# Reading the interface of a DUF3303 minibinder

The target was a DUF3303 domain-containing protein from Candidatus Lokiarchaeota.

Target sequence: MIFITTQWTPYNKVDEWFKIFQEVKGKIPSIVKKWQTFALPDENRGIKGYNIIMVEKGNADEALIEIGKLFAPFWKIEGFAMKIETALSMRDAVKVSGKSL

Starting 66-residue minibinder: DTVDVDEELQIFVRQVKEQKGRDVSKAAQDVLRKTAKTVARLAKKPGPSSRLAVQMFFALLLFWNN

Computed backbone of the complex, before any changes:
Amino acid sequence: MIFITTQWTPYNKVDEWFKIFQEVKGKIPSIVKKWQTFALPDENRGIKGYNIIMVEKGNADEALIEIGKLFAPFWKIEGFAMKIETALSMRDAVKVSGKSL
Amino acid sequence: DTVDVDEELQIFVRQVKEQKGRDVSKAAQDVLRKTAKTVARLAKKPGPSSRLAVQMFFALLLFWNN
């Protein structure tokens, strides 16, 4: 199962972000098979980050809770915003469409 | 409070090689340099150090799990 997280950190809160990041960067849940992070500036909202998080099948509820726990410390940063979405992999999208890879 | 984008980019390139075993292409470095300059420019308006904002940008790009 794939989770996509999007987060924004205000430019004036980057020092606070670094303190929290040092605490959490080593705590990726073992249920996570792959984690990719992307970033770009968002002119009015701050540093925008994307994460593509692949978790083991059959663990979606547990994965959502564990991902939420990993990001929860960042929620105390004033002006920090995020969303969590689910997506199909290309392989799963092919299965849904009835086509083969 | 002035950031050296080229220095921060080269630190990132070294970290990618050391931590991930991957090279960063010249084309990718050119895009990253331009993007990091944009981060530095935008960060100056709200008052924090542009260095910290550029460093956060590269820290996010470096953070990933295989």

The target's site spanned a helix (V14, W17, F18, F21), strands (including W35 to P41, and I47) and loops (Y11, N12, I28, E43). All structures and binding effects described here were computed, and none was measured.

Each mutant was built on, and compared with, the best design so far, called the template. Mutations always refer to the binder.

## 1. P46K

P46K came out far ahead in the prediction and became the template. The starting design could not be placed reliably, whereas K46, in binder helix 2, lay against target Y11 and hydrogen-bonded to the backbone of target E43. Proline lacks a backbone NH, so removing it may also have steadied the helix.

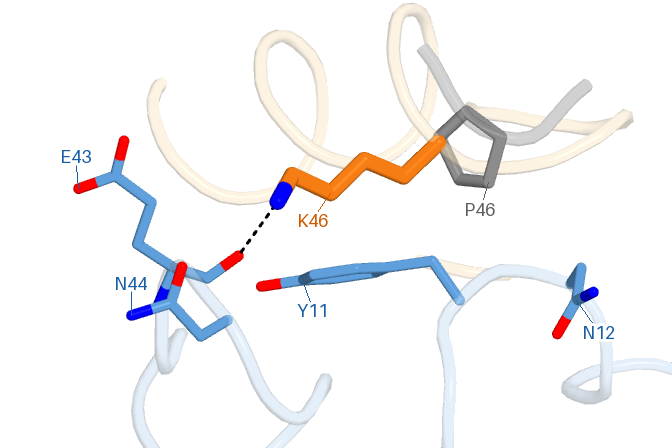
P46K beside target Y11 and E43, with the old side chain gray, the new one orange and target residues blue. Dashes in these pictures mark polar contacts in a single prediction; some don't hold up in repeat predictions, and the text doesn't count them.

## 2. A59D/L60Y

A59D/L60Y was disfavored by the calculation. In helix 3, A59 had touched target W17, F18 and F21; aspartate kept only F18. Y60 retained leucine's contacts and added others, including a hydrogen bond to target Q7. A charge beside aromatic rings may have outweighed those gains, though neither mutation was tested alone.

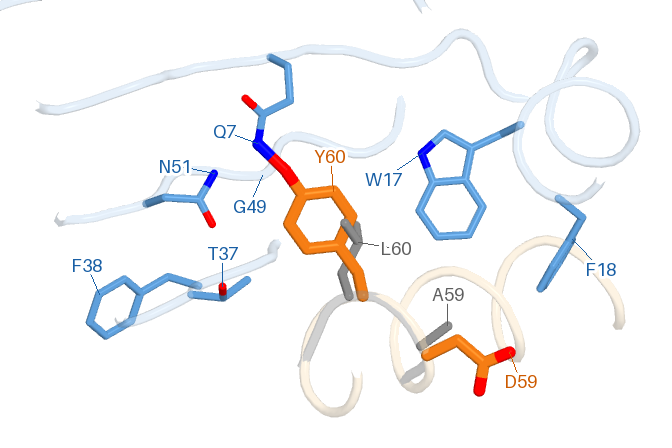
A59D/L60Y near target Q7, W17 and F18.

## 3. A53K/L61I

A53K/L61I was computed to be strongly unfavorable, leaving no reliable complex. A53 had grazed target Y11, V14 and I47, a hydrophobic spot that may not accommodate a long, charged lysine. Isoleucine could also have disturbed the fit of binder position 61 against target F38 and A39.

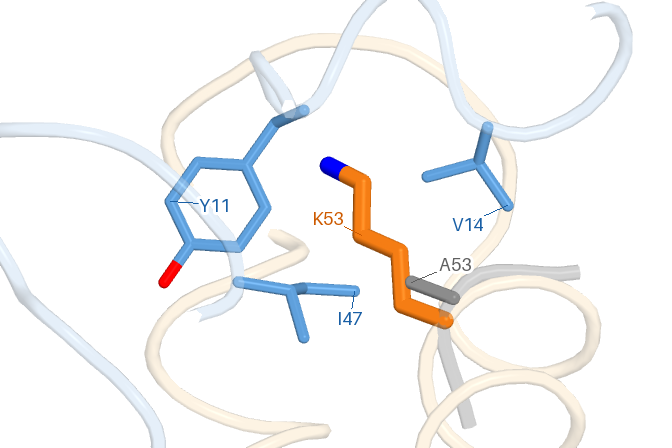
A53K among target Y11, V14 and I47.

## 4. A53M/W64L/N65I

A53M/W64L/N65I fell far behind in the prediction, and its placement was uncertain. In the template's tail, W64 had contacted target W35 and L70, while N65 had brushed target W35 to T37. Crowding at binder position 53 was again plausible, but could not be separated from the tail mutations.

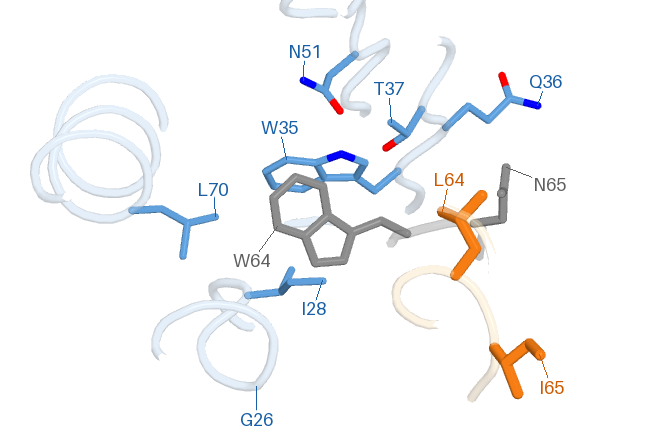
W64L/N65I near target W35, Q36, T37 and L70.

## 5. I11A/W64G

The calculation strongly disfavored I11A/W64G and found no dependable arrangement. I11, in helix 1, had made no consistent target contact, so shortening it may have weakened the binder's own core. Glycine also removed the ring that had met target W35 and L70, leaving the cause unresolved.

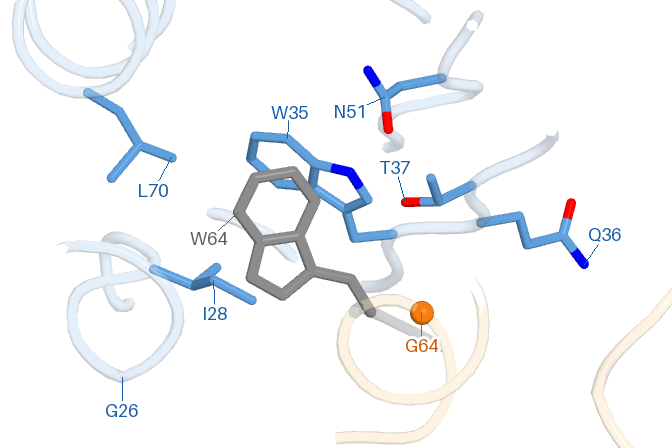
W64G near target W35 and L70.

## 6. R41K/A59S/W64G

R41K/A59S/W64G was computed to be favorable, and all three mutations were carried forward. Binder position 41 remained without steady contacts, and S59 kept target W17 and F21 but lost F18.

With G64 only skimming the surface, the tail shifted: F63 gained target I28 and W35, N65 reached target I28, and N66 lost its contact with target K34 and its hydrogen bonds to target W35. Glycine's flexibility may have allowed this. Since W64G was acceptable here, I11A became the likelier problem in mutant 5.

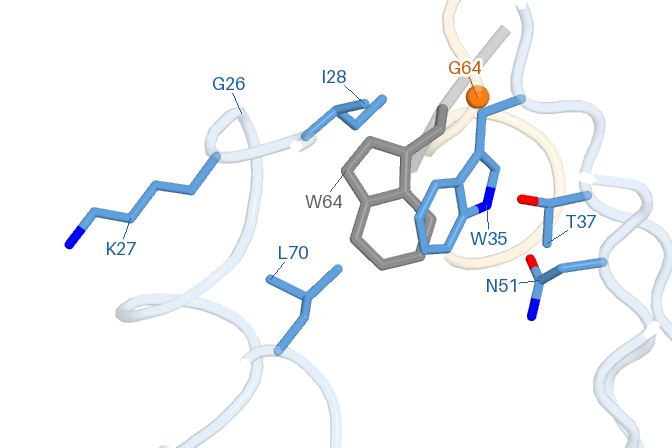
W64G with target I28, W35 and T37.

## 7. V39A/N66Q

V39A/N66Q came out about level in the prediction, so the template stayed. Alanine preserved valine's contact with target P41, and Q66 touched target K34 as well as Q36. Both positions appeared to tolerate modest changes.

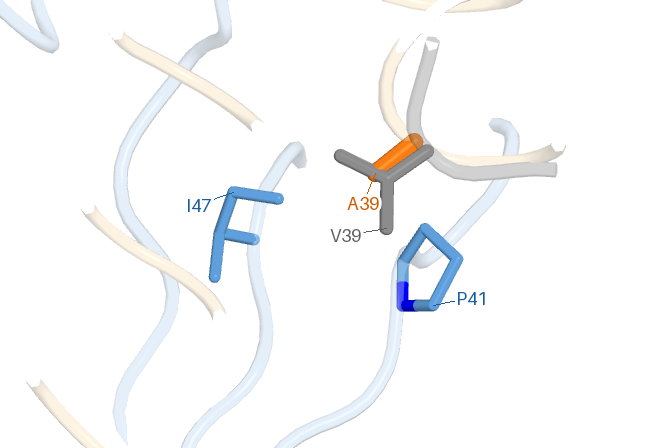
V39A beside target P41 and I47.

## 8. T35I/M56F/N66L

T35I/M56F/N66L was heavily disfavored by the calculation and could not be positioned with confidence. M56 had nestled among target T9, V14, W17, F18 and I47, where a rigid ring may fit less well than flexible methionine. The other mutations altered residues facing target P41 and Q36 and may have contributed.

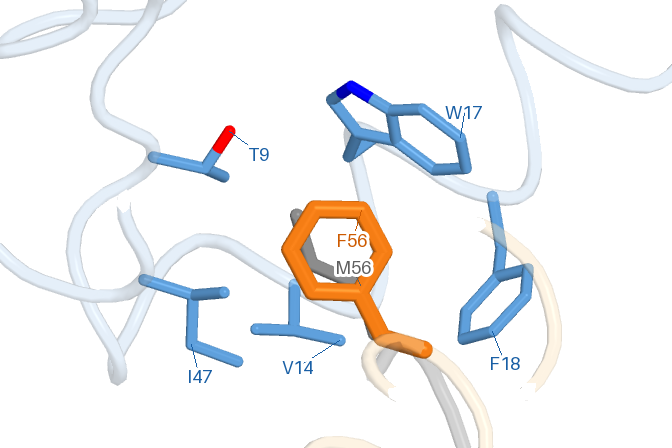
M56F among target T9, V14, W17, F18 and I47.

## 9. L42R/A53V/N65Y

L42R/A53V/N65Y came out far behind in the prediction, without a trustworthy complex. L42 had rested against target Y11 and E43, and N65 had hydrogen-bonded to the backbone of target W35. New charge at binder position 42, branching at 53 or bulk at 65 could each have been responsible.

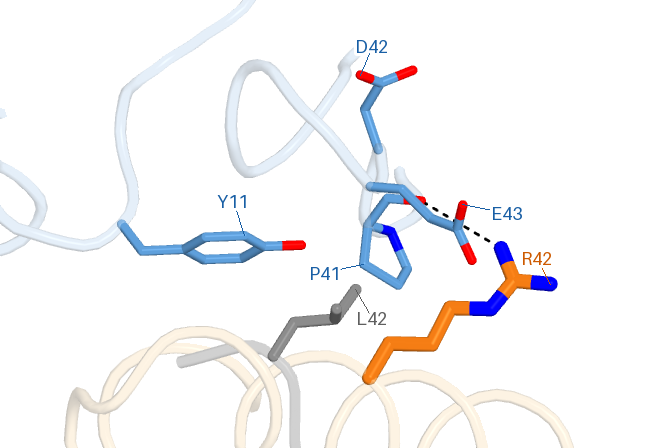
L42R near target Y11 and E43.

## 10. T35W/V39Y/S59E

T35W/V39Y/S59E was computed to be very unfavorable. The new tryptophan met target L40 instead of P41, while the tyrosine spread over target L40, P41 and I47 and hydrogen-bonded to the L40 backbone. E59 lay against target W17, F18 and F21. As with aspartate, shielding a carboxylate from water there may have cost more than the added contacts returned.

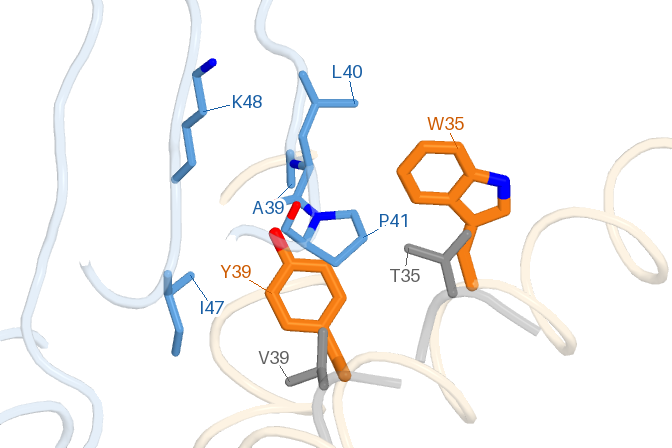
T35W/V39Y beside target L40, P41 and I47.

## 11. Q55N/F63L

The calculation disfavored Q55N/F63L. Binder position 55 still touched target F18. F63 had spanned target F21, K25, I28, W35 and L70, whereas leucine reached only F21 and T37, suggesting that this broad patch suited an aromatic ring.

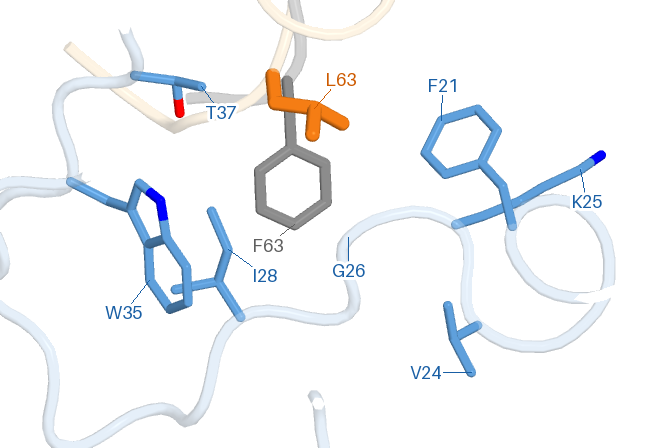
F63L near target F21, I28, W35 and T37.

## 12. L42I/L52V/F63Q

L42I/L52V/F63Q finished far behind in the prediction. I42 kept leucine's partners, but V52 traded target F18 for V14, and binder Q55 and M56 also lost F18. Polar Q63 retained only target F21 and W35. Loosening two hydrophobic patches together may explain the size of the setback.

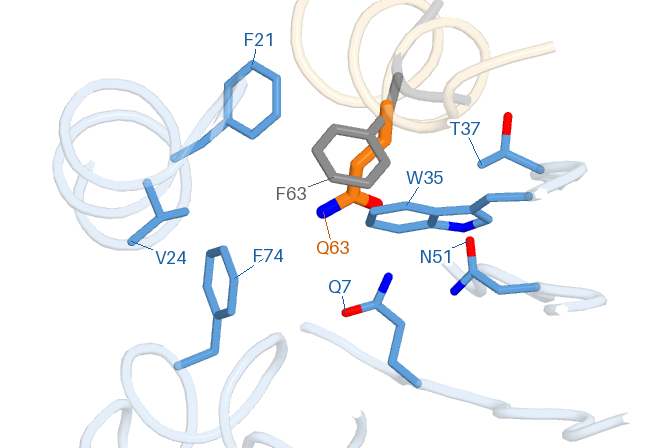
F63Q beside target F21 and W35.

## 13. A53Y/S59M

A53Y/S59M was strongly disfavored by the calculation, with no reliable placement. Both mutations enlarged small helix 3 residues, one facing target Y11, V14 and I47, the other target W17 and F21. The added bulk may have kept the helix from seating.

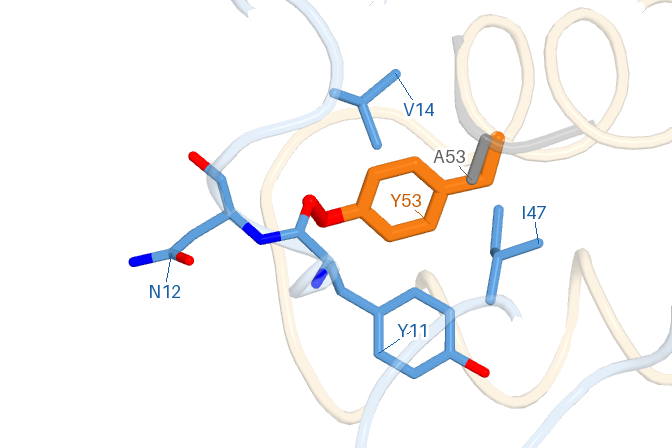
A53Y among target Y11, V14 and I47.

## 14. K41R/P48G

K41R/P48G came out ahead in the prediction and became the template. The restored R41 made no steady target contact. In the binder's loop, P48 had leaned on target N12, while glycine only brushed Y11 and N12. Binder K45 gained a salt bridge to target E43 as K46 lost its hydrogen bond to that residue's backbone. A more flexible loop may have permitted the exchange, although neither mutation was isolated.

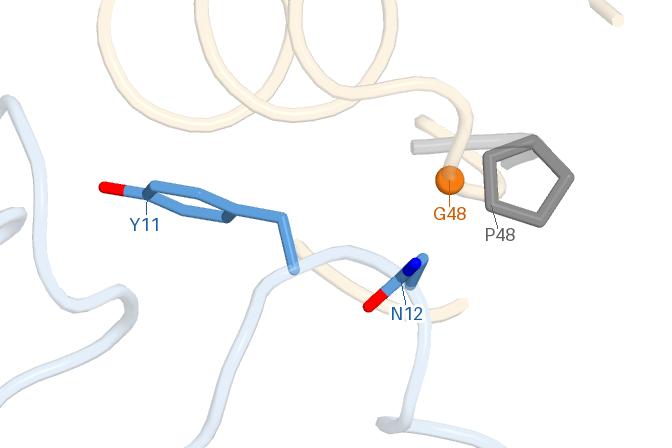
P48G beside target Y11 and N12.

## 15. T35Y/M56F/F57Y

T35Y/M56F/F57Y was computed to be highly unfavorable. Each position kept its partners, and Y57 added target L40. However, binder L52, Q55 and L60 lost target V14, F18 and W17, respectively. The larger side chains may have wedged helix 3 away from the target's helix.

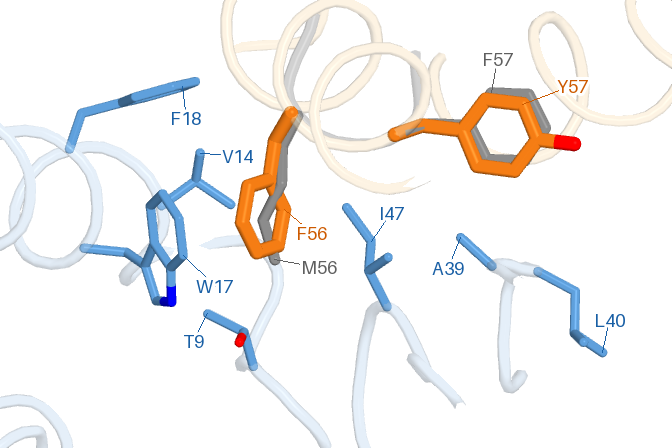
M56F/F57Y near target V14, W17, F18 and L40.

## 16. M56H/F57I/N66E

The prediction put M56H/F57I/N66E behind the template. Histidine kept methionine's neighbors but brought polarity into a largely hydrophobic pocket, a possible penalty. I57 added target L40 and I47, while E66 lost target K34. Binder L60 and F63 also slipped from target T37 and K25, respectively.

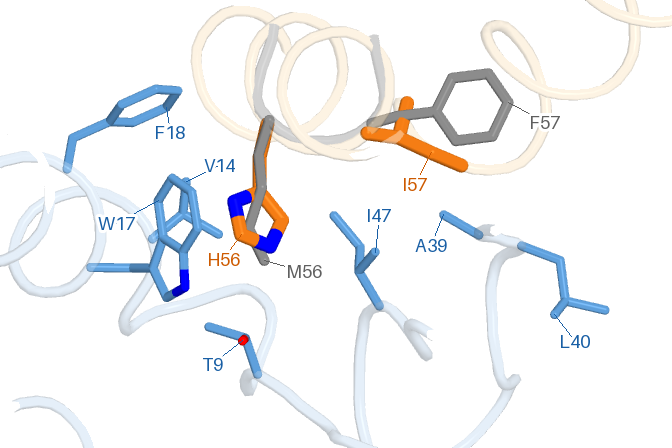
M56H/F57I near target W17, F18, L40 and I47.

## 17. G47M/M56V/S59L

G47M/M56V/S59L was disfavored by the calculation. M47 engaged target Y11 and N12, and L59 pressed against target W17, F18 and F21, but the shorter V56 lost target T9. Despite gains elsewhere, binder K45's salt bridge disappeared, as did the contacts of binder A43 and Q55 with target Y11 and F18. Filling space locally may have displaced neighboring residues.

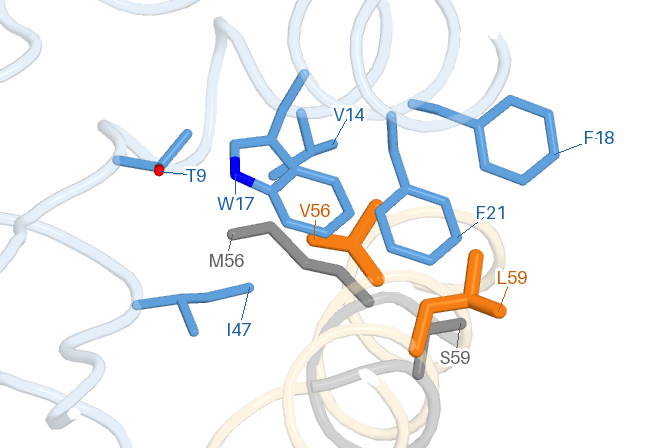
M56V/S59L near target T9, W17, F18 and F21.

## 18. T35W/A53F

T35W/A53F came out far behind in the prediction and gave no credible complex. T35 had met target P41, and A53 had sat just within reach of target Y11, V14 and I47. Every mutant enlarging A53 lost reliable placement, which suggested a tight space, although each carried other mutations.

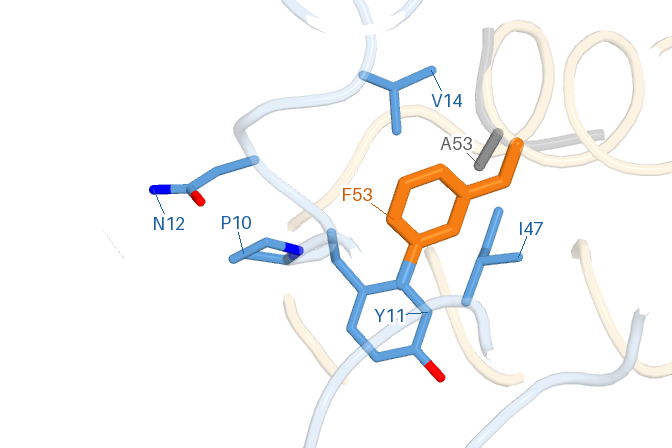
A53F among target Y11, V14 and I47.

## What this target wants from a binder

The best design was mutant 14, which carried P46K/P48G/A59S/W64G and came out far ahead of the start in the prediction.

Final sequence: DTVDVDEELQIFVRQVKEQKGRDVSKAAQDVLRKTAKTVARLAKKKGGSSRLAVQMFFSLLLFGNN

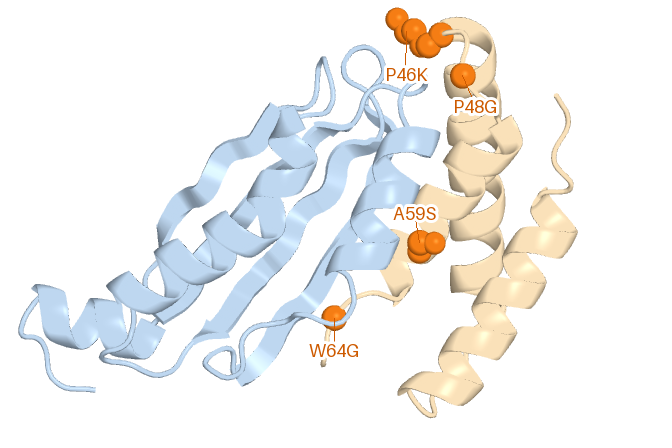
The final complex, with the target pale blue, the binder pale orange and side chains that differ from the start as orange spheres.

The predictions favored a hydrophobic face on binder helix 3: L52 against target V14 and F18, flexible M56 in the pocket beside target W17, and F57, L60 and L61 around target A39. In the tail, they favored aromatic F63 across target F21, I28 and W35, with N65 hydrogen-bonding to the target W35 backbone.

On helix 2, the favored design covered target P41 with T35, T38 and V39, met target Y11 with L42, A43 and K46, and paired K45 with target E43. Only P46K was tested alone; the glycines at 48 and 64 each arrived in a favorable combination.

The predictions also favored keeping binder positions 53 and 59 small. They argued against proline at 46 and, from combined mutations, against acidic residues at 59, rings or valine at 56, losing the ring at 63 and trimming I11. Extra contacts alone were a poor guide to predicted binding.